# Designing a minibinder against 4-hydroxybenzoyl-CoA thioesterase

The target is 4-hydroxybenzoyl-CoA thioesterase from Betaproteobacteria.

Target sequence: MDAKPDHCFEREVLVRFAHCDPAGIVFFPQYLVLFNGLVEDWFNDGLGIGYAHFVGERRCGLPIVKLDCEFKAPSRMGERLMLSLSVSRVGNSSITLQLRASAGGELRVLSTQVLVTTSLDSNKAIAIPEDLRRLL

Starting binder: GDDDDEDLSRTELRFTFPDPALLSGNEEQQEELLKALKKQGFKDAEVKFDDDDDDEPILIVRFGRNPDNKDVIELLFEALLER

Predicted starting complex, target first:
Amino acid sequence: MDAKPDHCFEREVLVRFAHCDPAGIVFFPQYLVLFNGLVEDWFNDGLGIGYAHFVGERRCGLPIVKLDCEFKAPSRMGERLMLSLSVSRVGNSSITLQLRASAGGELRVLSTQVLVTTSLDSNKAIAIPEDLRRLL
Amino acid sequence: GDDDDEDLSRTELRFTFPDPALLSGNEEQQEELLKALKKQGFKDAEVKFDDDDDDEPILIVRFGRNPDNKDVIELLFEALLER
């Protein structure tokens, strides 16, 4: 387990053809897909809470209700991006994440996302489950 | 604020592009995005570009319900690719 002292969870991804516009630059909404994958990896590998089980069996979701995203510099096909995630705030039903994409130490995308723990059966916010809260 | 424990009733996406070449903010693109959001049932959607910032255009998308992160991403792809 690669727990970081400052609670930063990281994964490297390859910028692929499918992520890019015809000029070979990442089309900006693709970063949202990459960050969603990072959140799932964080659950599975960082927190030890199986994401598929969290959604499918426990019927919990984590929809985004606020997102700020700054696209500081382009990323190109073939580059390796380091994606990182840290928790900056925990509310009653919400989790605020700081998300970054960088290459070679250069910051490419900086994002803040507020996620709300939600029942997928009622579609209403629920308090953060205790097992999740203890790990944040 | 930081007590935003609101449920799925409101979603705000804010995208900032320090290089304006990464996103054009013309009125035609705004109208197409709004049409795509309304077609998907997001009647309260608003898109604007911040007129007060000379250096960094901002795309702000607000809508009233976001039950699924996948739907938001799909909407952005549809609108921005001008389907």

Every structure and every effect on binding described here comes from computation, not from experiment.

## The binder's first strand and second helix

The first variant carries the binder mutations F15Q and F77Y, and probably binds far more loosely than its parent, the starting sequence. F15, on the binder's first strand, normally rests among target F28, L32, L67, C69 and F71. F77, on its second helix, lies against target F27, P29 and Q30. Both mutations bring polar groups to largely nonpolar surfaces, a plausible cost, but the variant cannot be placed reliably and neither can be singled out.

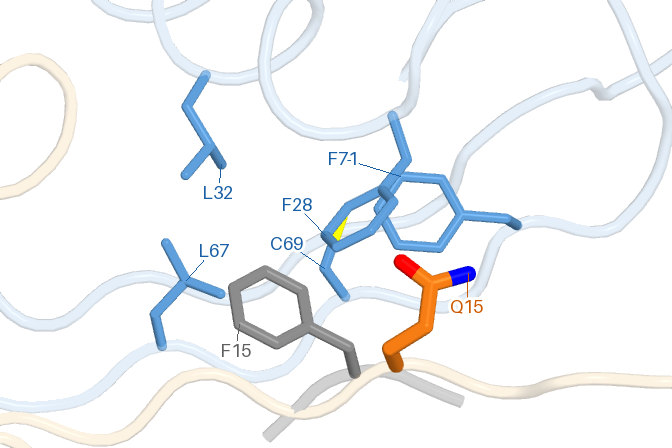
F15Q laid onto the parent's pose, with the old side chain in gray, the new in orange, and target F28, L32, L67, C69 and F71 in blue. Here and below, any dashes link polar atoms that lie close in one sampled model; the text follows the consensus of the predictions, so the two can differ.

The binder with F17Y and L76E is predicted to match the parent sequence. In the loop after the strand, F17 touches target F28 and F71, whereas tyrosine keeps only F71. On the helix, glutamate gives up the leucine's contact with target P29. The pose shifts: binder I73 leaves target L32 and V33, while binder F77 trades Q30 for L32, N36 and I64, which may offset the losses.

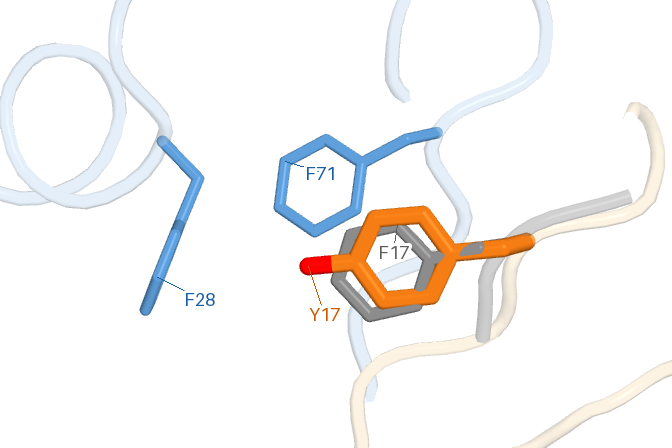
F17Y beside target F28 and F71.

In the calculation, L80I with L81M appears neutral. At the helix end, isoleucine 80 keeps target F27 and exchanges F28 for P29, and methionine 81 meets F27 as leucine did. This patch seems to accept different nonpolar side chains of similar size.

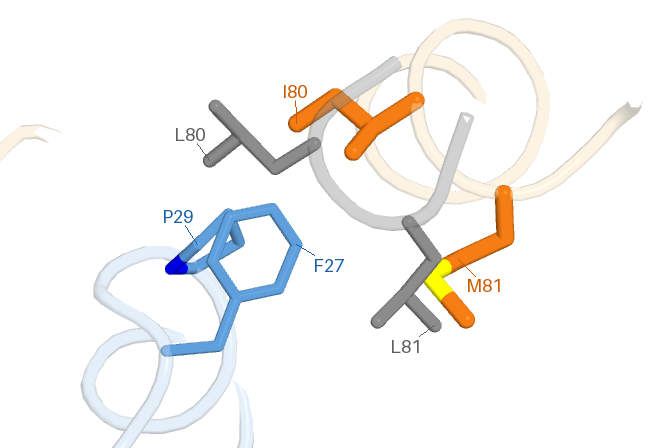
L80I and L81M near target F27 and P29, with the old binder laid onto the new pose.

Combining F15Y and F17L probably gives looser binding than the parent sequence, and no dependable pose emerges. Tyrosine would add a hydroxyl to the nonpolar pocket around binder F15, while leucine removes the ring that met target F28 and F71. Either could be responsible.

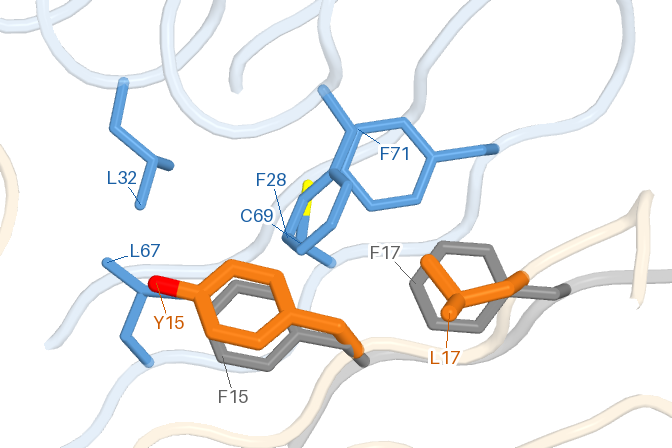
F15Y and F17L with target F28, L32, L67, C69 and F71.

## The N-terminal loop and the helix end

A variant with D4L and L80N is expected to bind about as well as the parent sequence. D4, in the binder's N-terminal loop, only grazes target S94, and leucine does little more, brushing R89 and S94. Asparagine 80 keeps target F27 but loses F28, while binder P67 gains a backbone hydrogen bond to target N123. Position 80 evidently need not be nonpolar for the model to hold its level.

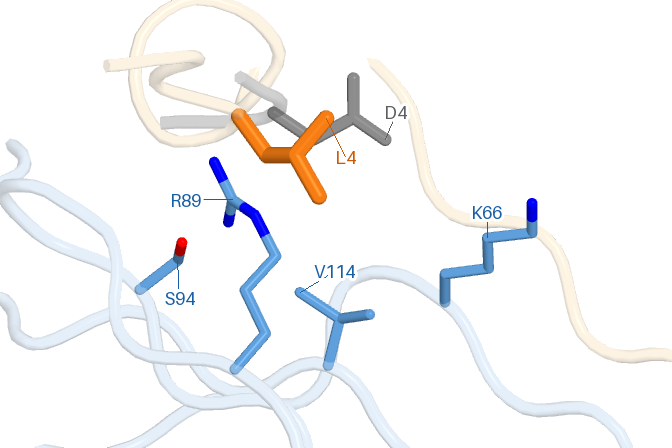
D4L near target K66, R89, S94 and V114.

The pair D5Y and E6D likewise appears to leave modelled binding unchanged. Binder D5 hardly reaches target S93, whereas tyrosine lies against V65, K66 and V114. Position 6 stays marginal, and binder R14 stops packing against target D68. New contacts need not bring a net gain.

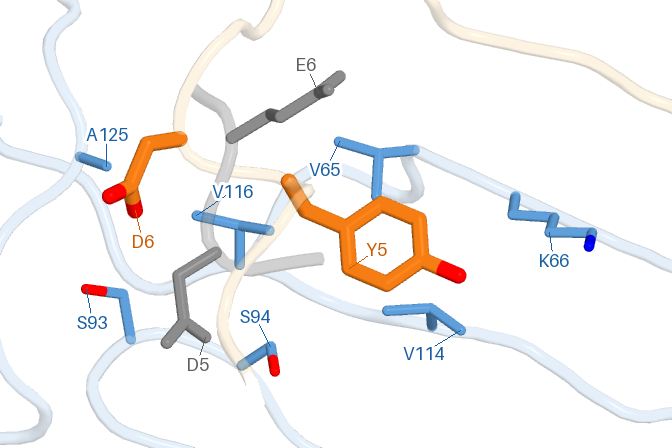
D5Y and E6D among target V65, K66, S93, S94, V114, V116 and A125.

With D3E and L80F, binding is probably tighter, and this variant becomes the parent sequence. Binder D3 has no stable partner, and the longer glutamate just reaches target R89, of opposite charge. Phenylalanine 80 meets the same target residues as leucine, F27 and F28, but a ring may fit their aromatic faces better. Since the mutations arrive together, neither can take the credit alone.

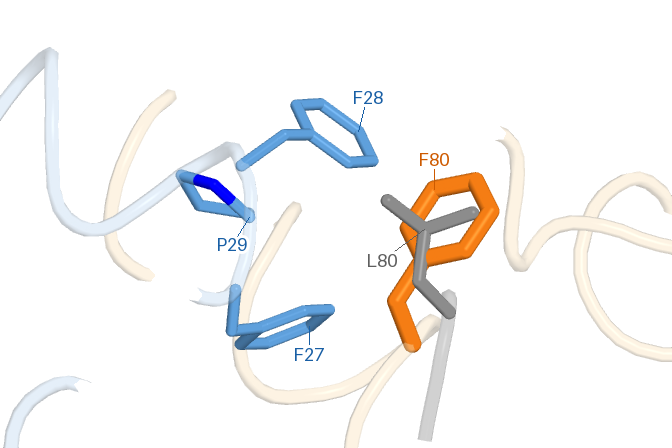
L80F beside target F27, F28 and P29.

## The strand and its flanking loops

The binder with F15L and L22M is computed to match the new parent sequence. Leucine 15 retains only target F71 from the phenylalanine's pocket. In the following loop, methionine 22 keeps target A73 and P74 and adds F71. That may compensate, or a smaller nonpolar residue at 15 may simply be tolerable.

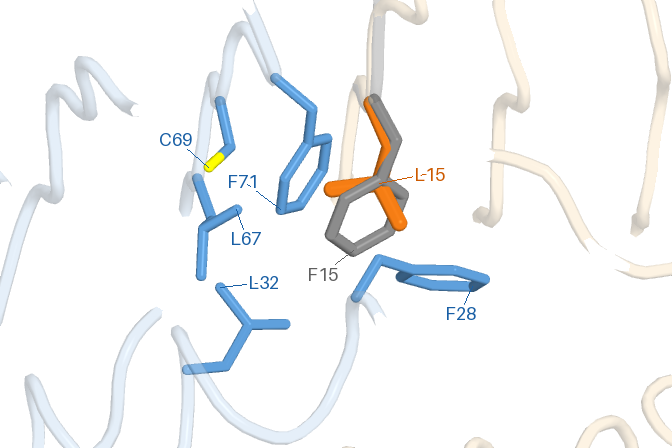
F15L with target F28, L32, L67, C69 and F71.

According to the prediction, E6K with E12M severely compromises binding. Lysine 6 loses a faint contact with target V114, and methionine 12 preserves the strand's backbone hydrogen bonds to target V65 and L67. These contacts do not explain so large a drop. Removing two negative charges and adding a positive one near target K66 is a possible cause.

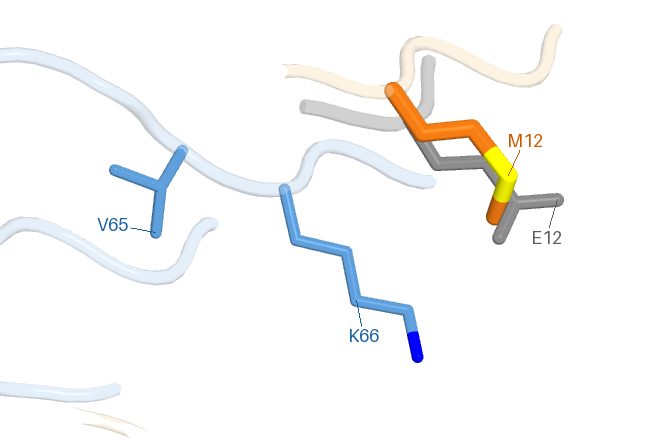
E12M beside target V65 and K66.

The variant with R10H and F15G is probably far looser than the parent sequence, and the model finds no convincing placement for it. Binder R10, on the strand, only skims target V65. Glycine 15 would leave the nonpolar pocket empty and also tends to destabilize strands, making it the likelier cause, although it is not tested alone.

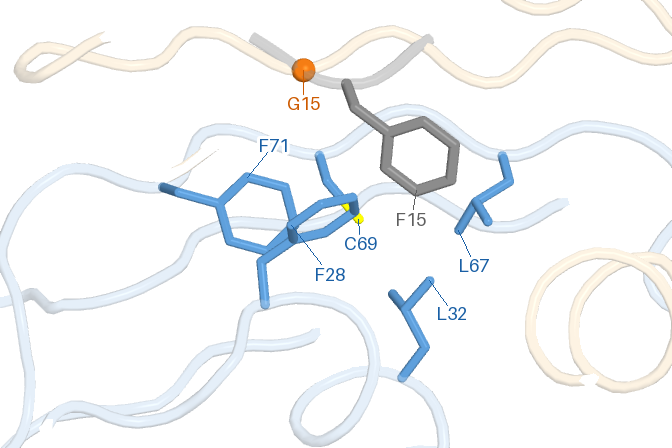
F15G with target F28, L32, L67, C69 and F71.

A binder carrying D4S and P18E is predicted to equal the parent sequence. In this parent, D4 hydrogen bonds to the backbone of target N92, S93 and S94 and to the S94 side chain; serine holds none of these. P18 rests on target E70 and K72. Glutamate there adds a backbone hydrogen bond to F71 and a salt bridge to K72, but sits near the like-charged E70. Binder R14 also loses its salt bridge to target D68, so gains and losses may cancel.

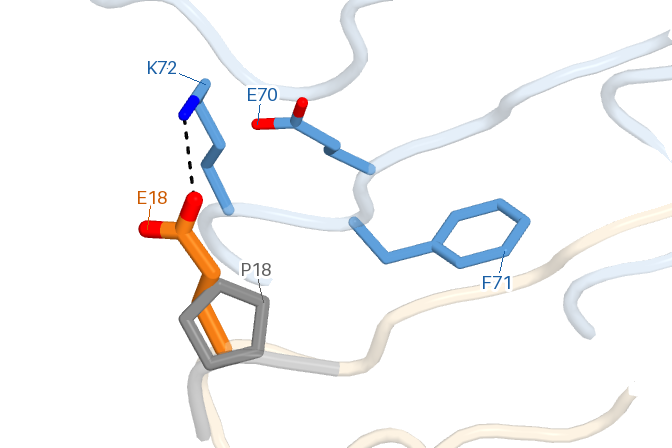
P18E beside target E70, F71 and K72.

P18R with L76F also appears neutral in the model. Arginine 18 bonds to the backbone of target F71, as glutamate did, but now the like charge is K72. With an acid and a base both nearby, this site may have little preference for either charge. On the helix, phenylalanine 76 adds target L32 to P29, while the salt bridge from binder R14 to target D68 is again lost.

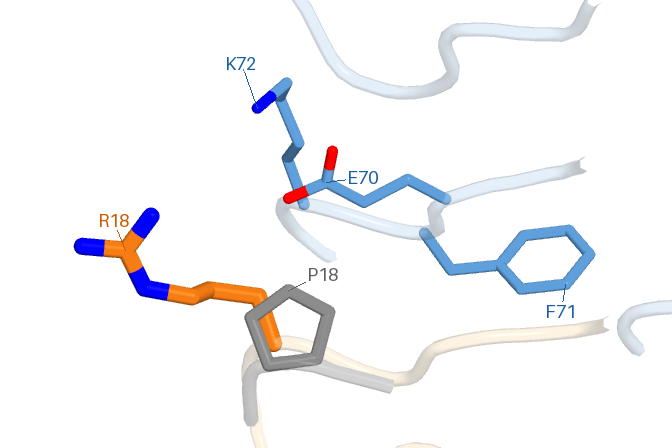
P18R beside target E70, F71 and K72.

## Contacts around the target's 62–64 and 91–94 segments

Introducing D2V and N66L probably makes binding far tighter, and this variant becomes the parent sequence. Binder D2 barely reaches target R89, whereas valine settles against G91 and forms a backbone hydrogen bond with N92. Position 66, in the loop before the second helix, goes from no lasting contact to a light touch on target P63. Binder T11 now packs against target I64 and bonds to its backbone, and binder R65 meets P63. The benefit may come from better seating of both regions, and cannot be assigned to one mutation.

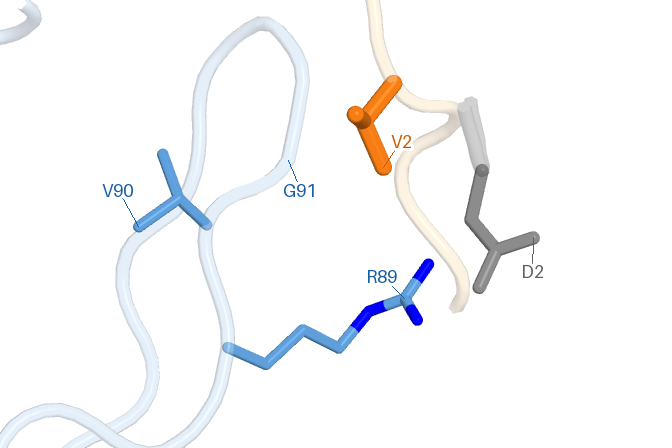
D2V near target R89, V90 and G91.

The binder with L13I and A21Y is predicted to underperform this parent sequence. On the strand, L13 lightly touches target I64 and L67, and isoleucine packs against L67 alone. Loop position 21 has no steady partner before or after. The harm may be indirect, since binder R14 loses its salt bridge to target D68, binder L22 leaves target F71, and binder D4 leaves target G91.

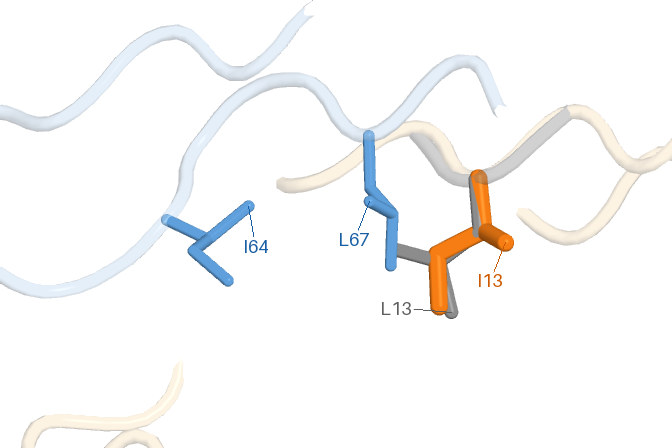
L13I beside target I64 and L67.

In the model, D4S with D7A appears to compromise binding greatly. Serine again forfeits the aspartate's hydrogen bonds to target N92, S93 and S94, and alanine 7 loses a slight contact with target V65. Binder V2, D5 and E6 also lose contacts with target G91, R89 and V114, respectively. D4S was tolerated alongside P18E in an earlier parent, so the loop may now depend more on D4, P18E may have masked the cost, or D7A may matter.

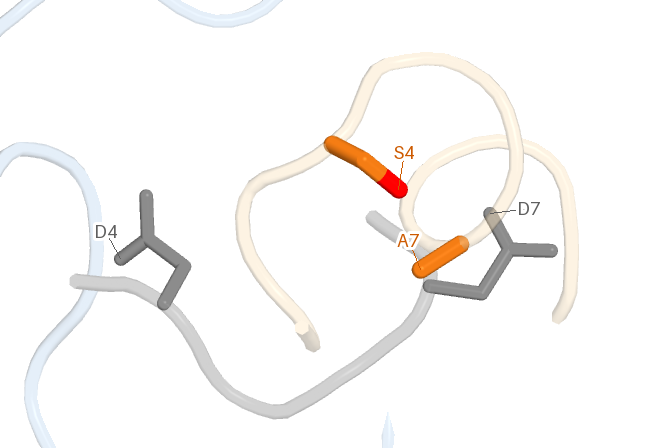
D4S and D7A, with the old binder laid onto the new pose and no target residue close enough to draw.

F15L with N69M is probably far looser than the parent sequence. Leucine 15 keeps only target F28 and F71. N69, on the binder's second helix, hydrogen bonds to the backbone of target L62 and I64; methionine cannot replace those bonds and instead packs against N36, I64 and L67. Binder D4 also loses part of its hold. Because F15L was tolerated with L22M, suspicion falls partly on N69M.

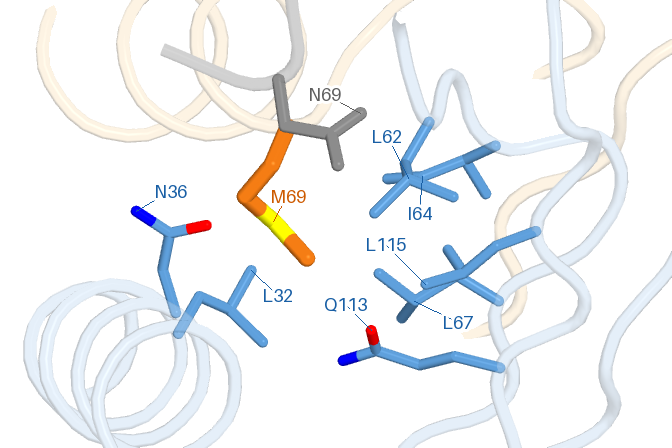
N69M among target L32, N36, L62, I64, L67, Q113 and L115.

The binder with D19V and L23F is expected to fall far short of the parent sequence. In the loop after the strand, D19 skims target F71 through P74, valine skims only K72, and position 23 makes no stable contact either way. These small changes do not account for the result, though the distant binder D4 loses contacts with target G91, S93 and S94.

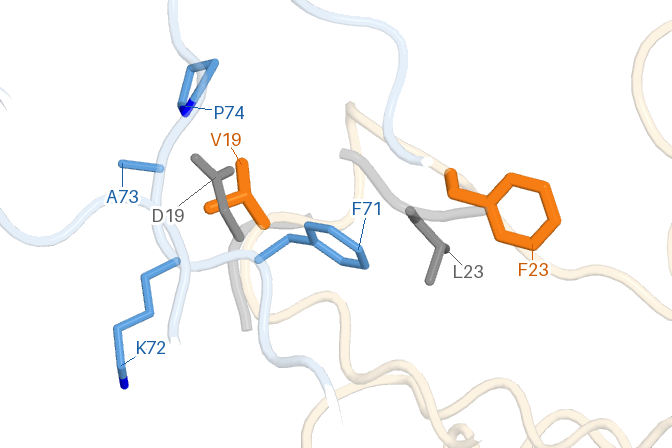
D19V and L23F near target F71, K72, A73 and P74.

By the calculation, T11S with N69M appears to weaken binding. Serine 11 touches target V65 but loses the threonine's packing and hydrogen bond at I64. Methionine 69 again trades backbone hydrogen bonds for packing, here against target L32, N36 and I64, and binder F15 and S24 leave target F28. Both variants containing N69M fare worse, which suggests that the asparagine's bonds matter without isolating them.

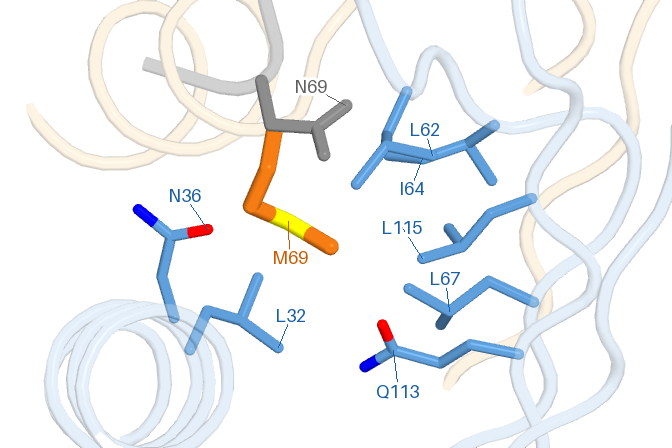
N69M among target L32, N36, L62, I64, L67, Q113 and L115.

## What the target wants from a binder

The best design carries D2V, D3E, N66L and L80F. It has a confidently modelled interface and is predicted to bind far better than the starting sequence.

Final binder: GVEDDEDLSRTELRFTFPDPALLSGNEEQQEELLKALKKQGFKDAEVKFDDDDDDEPILIVRFGRLPDNKDVIELLFEAFLER

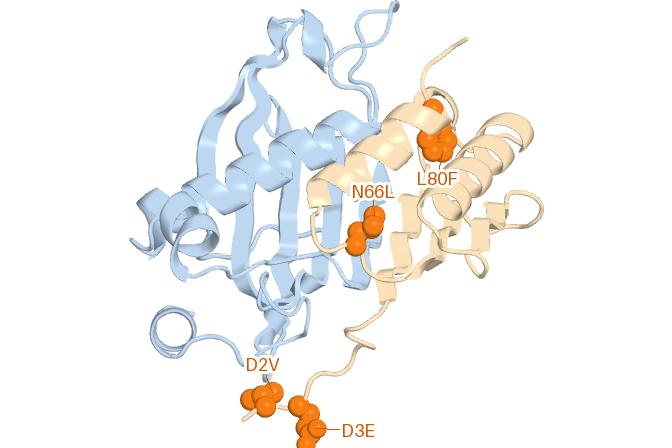
The final complex, with the target in pale blue, the binder in pale orange, and side chains that differ from the start as orange spheres.

The predictions favor a binder strand whose backbone, at positions 12, 14 and 16, pairs with target V65, L67, C69 and F71. Binder position 15 is best left as phenylalanine, filling the pocket of target F28, L32, L67, C69 and F71. Leucine passes in one setting, while variants with glutamine, tyrosine or glycine there all lose a reliable pose.

On the helix and just past it, the favored design sets nonpolar I73, L76, F77, F80 and L81 against target F27 through V33, though positions 76, 80 and 81 accept alternatives. Binder T11 and N69 supply polar groups for the target backbone at L62 and I64, with L66 nearby. At the N-terminus, the predictions favor valine at 2 against target G91, aspartate at 4 bonding to target N92 through S94, and acidic residues near target R89 and K66.

The computed results counsel against stripping acidic residues from binder positions 6, 7, 12 and 19, or exchanging the hydrogen bonds of N69 for nonpolar bulk. Each of these cautions is an inference from paired mutations.